# Antibody Fv variants against a PH domain-containing protein

The target is a PH domain-containing protein.

Target sequence: MAELTKEERKWLNDVQKVLNRCPSKRLGFATAGDRDITVYDSSFSDLIFIVLERERGDYIPTATKLGAVLGVIYFPSPVESTAG

Starting Fv, numbered sequentially along each chain: VH: QVQLVESGGGVVRPGRSLRLSCAASGFTFSSYSMNWVRQAPGKGLEWVAYIFFQNDLKYYRDSVKGRFTISRDDSKNTLYLQMNSLRTEDTAVYYCARLEYSLDREGKPIVKMDVWGLGTTVTVSS VL: DIVMTQSPLSLSVTPGEPASISCRSSQSLVSSKGYSFLDWYLQKPGHSPQLLIYLASNRASGVPDRFSGSGSGTEYTLKISRVEAEDVGVYYCMQDFQATGTFGQGTKLEIK

The predicted pose of the binder on its target:
């Protein structure tokens, strides 16, 4: 059975506390299975989906081309993508 | 100041080839998907081909598949249509048109084919 | 392969009177997010097409407010509240739901 160490548990709790303080619902988050979490403006969400449905593109490149990307959060290890 | 200008039309015999160009100015060409639309003499508008801005995916009407190739050169702000094995039914004025994806001031999607060129005439006759 | 059918194919209108053009699609043009991918164009005599309405009901820049679009699903309408002489030309609906867009046959508007 996998178990958290004391230090890992504290770290996870601290991260969750920071995330709970997110200042707005405008921030959207996307990953492509690397260490980057792309932060984008979620008001673009409908437009991004319109483009993806019509053009069969990828989410993050589409958001980037539309000018929706706001920033990046860098995780300590790759964030696995399980969509599909 | 936003402008599209087509060129390369002419009179050719069936089976020959032409290459149309569409020069873009006044906007960031690489951010727009592009269309070719044609109109035969005395007829309505007919969509021909489409190229996506992100990954160069291309779509063609069935009657031109295998004969026509749409392409773009973003470094030259130019859209192309290579037309091979031309037929008399390809006789038309050919327009290029851009497709805009954006948001309005209220955050609502804009999806519109708003800027058209003046057209270039292709005549295929024996 | 979405078929677009316009009605009427020709109409003659007295200046100042309203006009209405219908467009029917062979399948729904409504996306998963609820947007209707139906555009209206005007081609004036001797000119390239100009966009009037996008996403069923939004006027393009510079289009007078006497033009309005409505509808959803498979049935769409373009209305001109008061026809003016400059409104003469051929009106086209177009589905932009698929990358392989299609136009209606066109509706020729003339002044009586």
């Amino acid at each position: 059975m996998a178990e958290l160490t004391k230090e890992e548990r504290k770290w996870l709790n601290d991260v969750q506390k920071v995330l709970n303080r997110c200042p707005s619902k405008r921030l959207g988050f996307a990953t492509a299975g690397d260490r980057d979490i792309t932060v984008y403006d979620s008001s673009f969400s409908d437009l991004i989906f319109i483009v993806l449905e019509r053009e069969r593109g990828d989410y993050i490149p589409t958001a980037t081309k539309l000018g929706a990307v706001l920033g990046v959060i860098y995780f300590p290890s790759p964030v696995e993508s399980t969509a599909g | 100041q936003v402008q599209l200008v087509e060129s390369g039309g002419g009179v050719v015999r069936p089976g020959r080839s032409l290459r149309l160009s569409c020069a873009a100015s006044g906007f960031t060409f690489s951010s727009y998907s592009m269309n070719w639309v044609r109109q035969a003499p005395g007829k309505g508008l007919e969509w021909v081909a489409y190229i996506f801005f992100q990954n160069d995916l291309k779509y063609y009407r069935d009657s031109v598949k295998g004969r026509f190739t749409i392409s773009r050169d973003d470094s030259k702000n130019t859209l192309y249509l290579q037309m091979n094995s031309l037929r008399t039914e390809d006789t038309a004025v050919y327009y290029c048109a851009r497709l805009e994806y954006s948001l309005d001031r209220e955050g609502k999607p804009i999806v519109k084919m708003d800027v058209w060129g003046l057209g270039t005439t292709v005549t295929v006759s024996s | 392969d979405i078929v677009m059918t316009q009605s009427p194919l020709s109409l003659s209108v007295t200046p100042g009177e309203p006009a209405s053009i219908s467009c029917r699609s062979s399948q729904s043009l409504v996306s998963s997010k609820g947007y209707s991918f139906l555009d209206w164009y005007l081609q004036k005599p001797g000119h390239s097409p100009q966009l009037l309405i996008y996403l069923a009901s939004n006027r393009a820049s510079g289009v007078p407010d006497r033009f309005s679009g409505s509808g959803s699903g498979t049935e769409y309408t373009l209305k001109i509240s008061r026809v003016e002489a400059e409104d003469v030309g051929v009106y086209y609906c177009m589905q932009d739901f698929q990358a392989t867009g299609t136009f209606g046959q066109g509706t020729k508007l003339e002044i009586k």

All structures and binding effects are predictions from computer-generated interfaces, not measurements.

## 1. Heavy F52Y

For heavy F52Y, predicted affinity shows no real departure from the starting design, which remains the reference. In CDR-H2, Phe and Tyr both rest against target Val51 and Glu55, and the added hydroxyl finds no hydrogen-bond partner on the target.

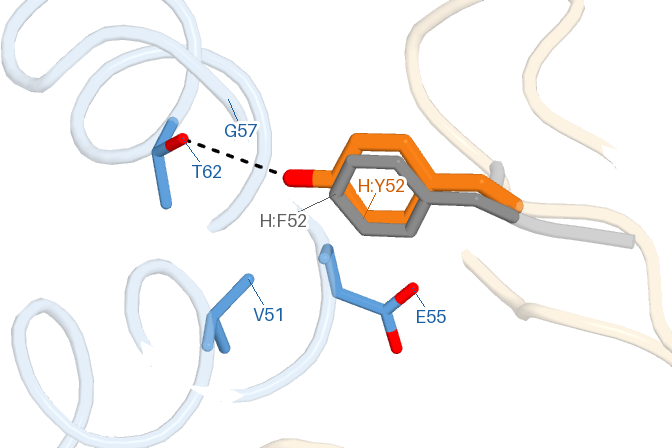
Heavy F52Y, with the old side chain in gray, the new one in orange, and target Val51, Glu55, Gly57 and Thr62 in blue. Throughout, dashed lines are the polar contacts of just the one model drawn; a bond that most other predictions lack is treated as absent in the text.

## 2. Heavy L57N

Once heavy L57N is introduced, the Fv is predicted to bind more tightly, and this design becomes the reference. The CDR-H2 leucine lies against target Arg56, whereas Asn only grazes it; heavy Phe53 meanwhile gains contact with target Leu66. An amide may suit this charged target loop better than a hydrocarbon does.

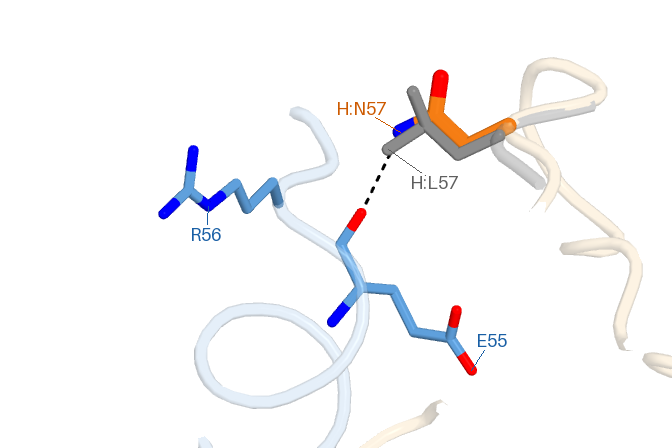
Heavy L57N beside target Glu55 and Arg56.

## 3. Heavy L99Q

Within CDR-H3, heavy L99Q decreases predicted affinity and is not kept. Both side chains only brush target Arg54, but the contact between heavy Phe53 and target Leu66 disappears. The cost may be indirect, with polar Gln supporting the base of the loop less well than Leu.

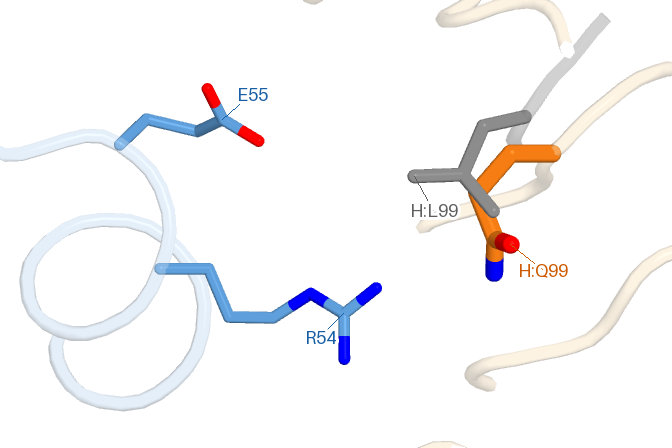
Heavy L99Q with target Arg54 and Glu55.

## 4. Heavy I110L

Heavy I110L is predicted to preserve affinity, so the reference stands. Either isomer at this CDR-H3 position scarcely reaches target Leu47. Contacts shift elsewhere without evident net benefit: target Arg54, for example, gains a backbone hydrogen bond with heavy Tyr59 but loses its packing against light Phe37.

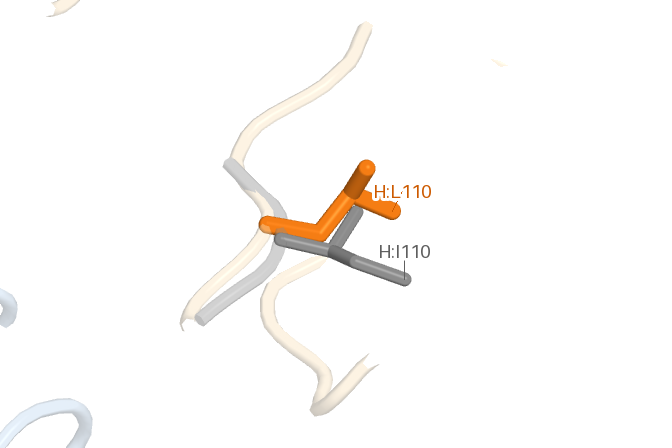
Heavy I110L, with no target residue close enough to be drawn.

## 5. Light K33R

With light K33R in place, modelled binding is stronger, and the mutation is carried forward. In CDR-L1, Lys already forms a salt bridge with target Asp46 and lies against both it and Phe49. Arg keeps these contacts and adds a hydrogen bond to target Ser45, plausibly through its longer reach and extra donors.

The gain may also involve CDR-H2. Heavy Asp56 now pairs with target Lys65, while heavy Asn57 hydrogen-bonds to target Glu55 and settles against Arg56.

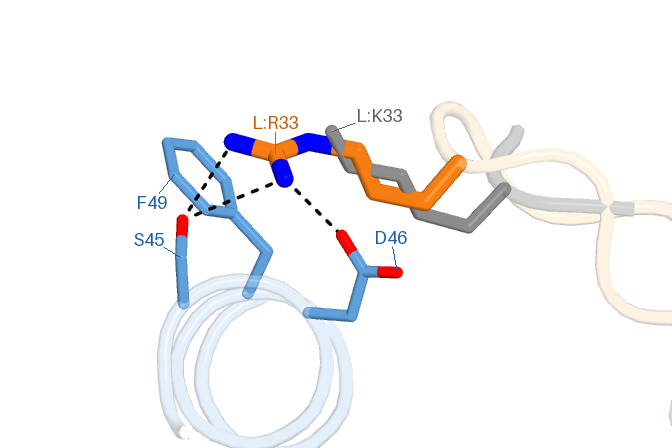
Light K33R beside target Ser45, Asp46 and Phe49.

## 6. Heavy N57S

As a result of heavy N57S, much predicted affinity is lost, and Asn is retained. In the reference, Asn hydrogen-bonds to target Glu55 and the Arg56 backbone, whereas Ser only skims Arg56. Heavy Tyr59 also loses contacts with this loop, and the salt bridge from heavy Asp56 to target Lys65 breaks. Polarity alone therefore seems insufficient, with Ser probably too short to replace the amide.

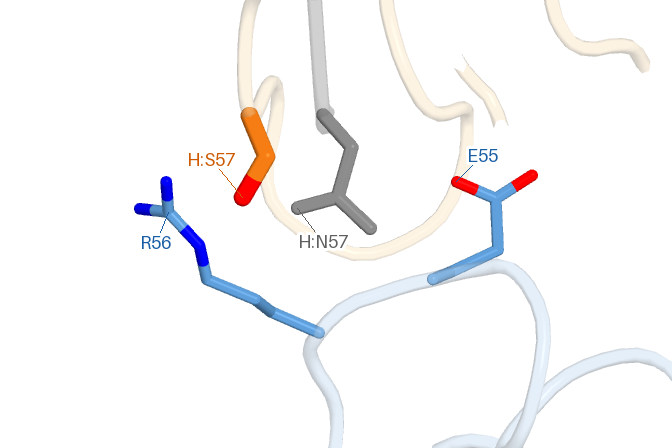
Heavy N57S beside target Glu55 and Arg56.

## 7. Light S31A

For light S31A, computed affinity declines steeply from the reference, so Ser stays. Both residues make only marginal contact with target Glu53, so direct contacts do not explain the drop. Farther away, heavy Asp56 loses its salt bridge and heavy Asn57 loses contacts with target Glu55 and Arg56. The hydroxyl may help shape CDR-L1 and thereby seat the Fv.

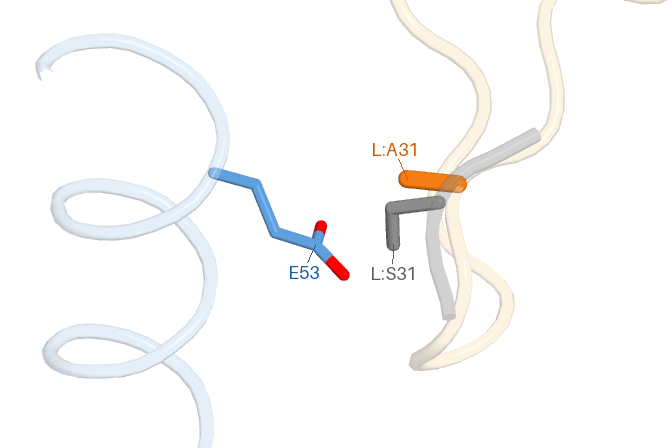
Light S31A near target Glu53.

## 8. Heavy M113I

Once heavy M113I is made, the Fv is expected to bind as before, and the reference is unchanged. Neither residue at this CDR-H3 position contacts the target consistently, and one hydrophobic side chain apparently substitutes for the other.

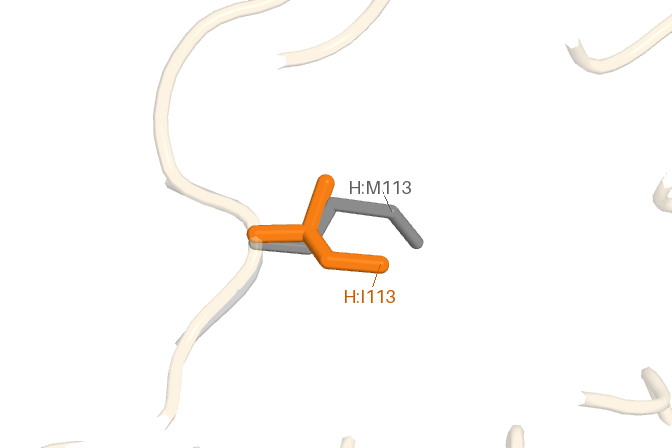
Heavy M113I, with no target residue within drawing range.

## 9. Light R33E

Within CDR-L1, light R33E greatly decreases predicted affinity and is discarded. Glu still lies against target Asp46 and Phe49, but lacks the salt bridge to Asp46 and the hydrogen bond to Ser45. It also brings a negative charge close to target Glu53. The ranking of Arg above Lys above Glu suggests that this acidic stretch of helix prefers a positive partner.

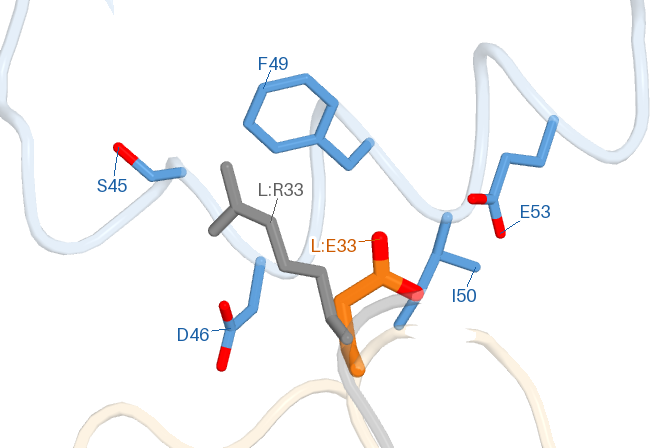
Light R33E with target Ser45, Asp46, Phe49, Ile50 and Glu53.

## 10. Heavy P109F

Heavy P109F is predicted to lower affinity sharply, and Pro is kept. The CDR-H3 proline sits against target Asp46 and Ile50. The Phe design cannot be placed reliably, so its contacts are unknown. A bulky ring might crowd the helix, or the loop might need proline's rigidity.

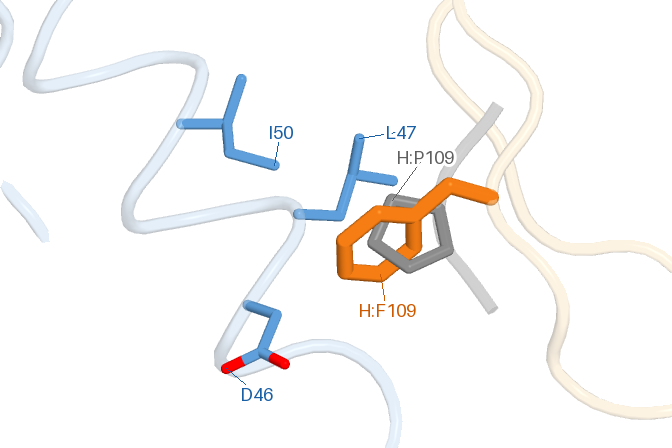
Heavy P109F with target Asp46, Leu47 and Ile50.

## 11. Light A99L

With light A99L in place, modelled binding is weaker than for the reference, which stands. In CDR-L3, Ala shares a backbone-to-backbone hydrogen bond with target Arg54. Leu packs against that residue instead, suggesting that its bulk pushes the main chains out of bonding position.

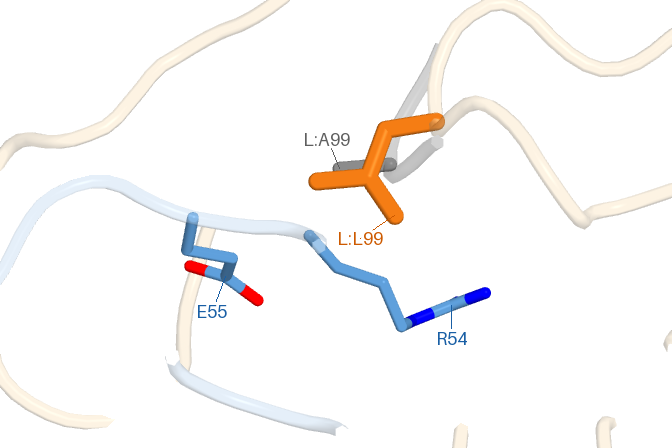
Light A99L beside target Arg54 and Glu55.

## 12. Heavy F29I

As a result of heavy F29I, predicted affinity falls, and the mutation is dropped. Neither residue at this CDR-H1 position has a lasting target contact, yet neighbouring CDR-H2 changes its interactions. Heavy Gln54 gains packing against target Pro61 and Thr62, while heavy Asp56 loses its salt bridge and heavy Asn57 its bond to target Glu55. Phe here commonly anchors CDR-H1 in the domain core, so the effect is probably structural.

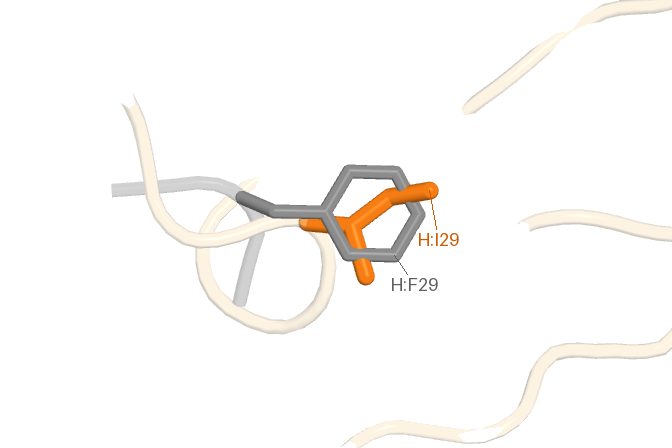
Heavy F29I, with the old binder laid onto the new pose and no target residue near enough to draw.

## 13. Heavy Y59D

For heavy Y59D, the prediction is a decline in affinity, so Tyr remains. This CDR-H2 tyrosine covers target Glu55 and Arg56 and hydrogen-bonds to the Arg56 backbone, whereas Asp makes no persistent contact. Heavy Tyr50 and Asn57 also lose hydrogen bonds to target Glu55, and new ones, including one from heavy Ser33, do not appear to compensate. A short acid seems poorly suited to covering a glutamate.

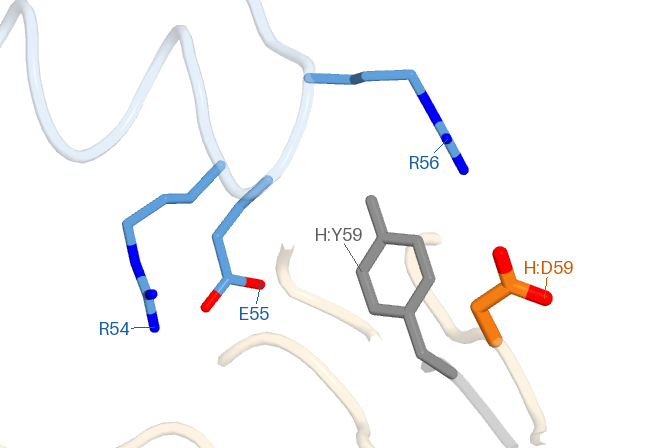
Heavy Y59D with target Arg54, Glu55 and Arg56.

## 14. Light F37V

Once light F37V is introduced, the Fv is predicted to bind more tightly, and this design becomes the reference. The CDR-L1 phenylalanine touches target Ile50, while Val has no stable target contact. However, heavy Leu103 now reaches target Ser43, and heavy Pro109 reaches target Leu47. Removing the ring may let CDR-H3 fit more closely along the helix.

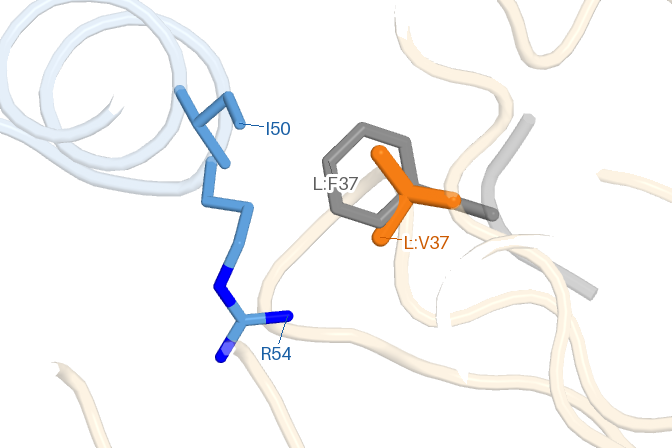
Light F37V with target Ile50 and Arg54.

## 15. Light S32N

Within CDR-L1, light S32N does not appreciably alter predicted affinity, and Ser is retained. Both residues form a backbone hydrogen bond with target Glu53. Asn exchanges serine's additional hydrogen bond for packing against the same residue, apparently an even trade.

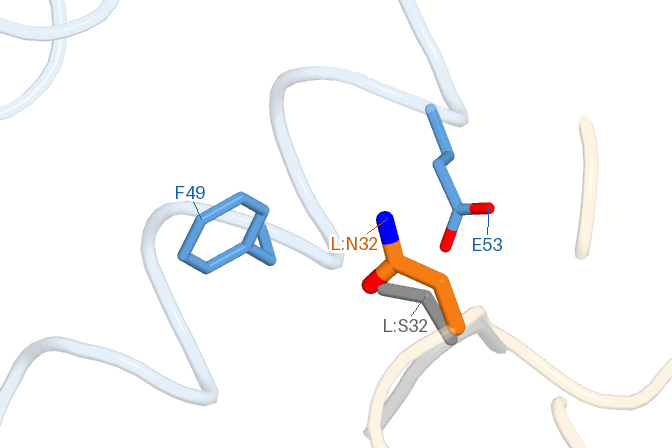
Light S32N beside target Phe49 and Glu53.

## What the target favors

The best design combines heavy L57N, light K33R and light F37V. Its predicted binding is far better than that of the starting Fv, and its interface is modelled with confidence.

Final sequence: VH: QVQLVESGGGVVRPGRSLRLSCAASGFTFSSYSMNWVRQAPGKGLEWVAYIFFQNDNKYYRDSVKGRFTISRDDSKNTLYLQMNSLRTEDTAVYYCARLEYSLDREGKPIVKMDVWGLGTTVTVSS VL: DIVMTQSPLSLSVTPGEPASISCRSSQSLVSSRGYSVLDWYLQKPGHSPQLLIYLASNRASGVPDRFSGSGSGTEYTLKISRVEAEDVGVYYCMQDFQATGTFGQGTKLEIK

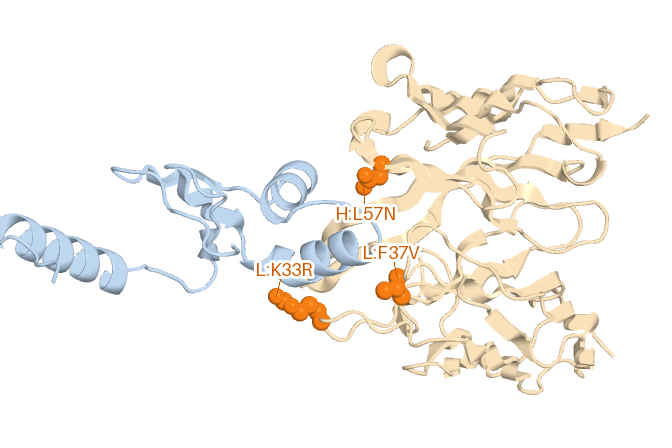
The whole final complex, with the target in pale blue, the binder in pale orange and the side chains that differ from the start as orange spheres.

Along the target helix, the predictions favor a long, positive hydrogen-bond donor at light 33, with Arg engaging target Ser45 and Asp46. Light Tyr35, heavy Leu103 and heavy Pro109 cover the adjoining surface, and Val is preferred to Phe at light 37. Heavy Tyr101 and light Asp96 hold target Arg54, although neither is varied here. Small Ala at light 99 allows a further backbone bond to that arginine.

At the target's Glu55–Arg56 loop, the predictions favor an amide at heavy 57 and Tyr at heavy 59. Heavy Tyr50 adds a hydrogen bond to target Glu55, and heavy Asp56 pairs with target Lys65 nearby. Heavy 52 accepts Phe or Tyr, and light 32 accepts Ser or Asn.

The predictions disfavor acids at light 33 and heavy 59, added bulk at heavy 109 and light 99, and shortening heavy 57 to Ser. They also favor keeping light Ser31, heavy Phe29 and heavy Leu99, which make little or no target contact but may position the loops that do.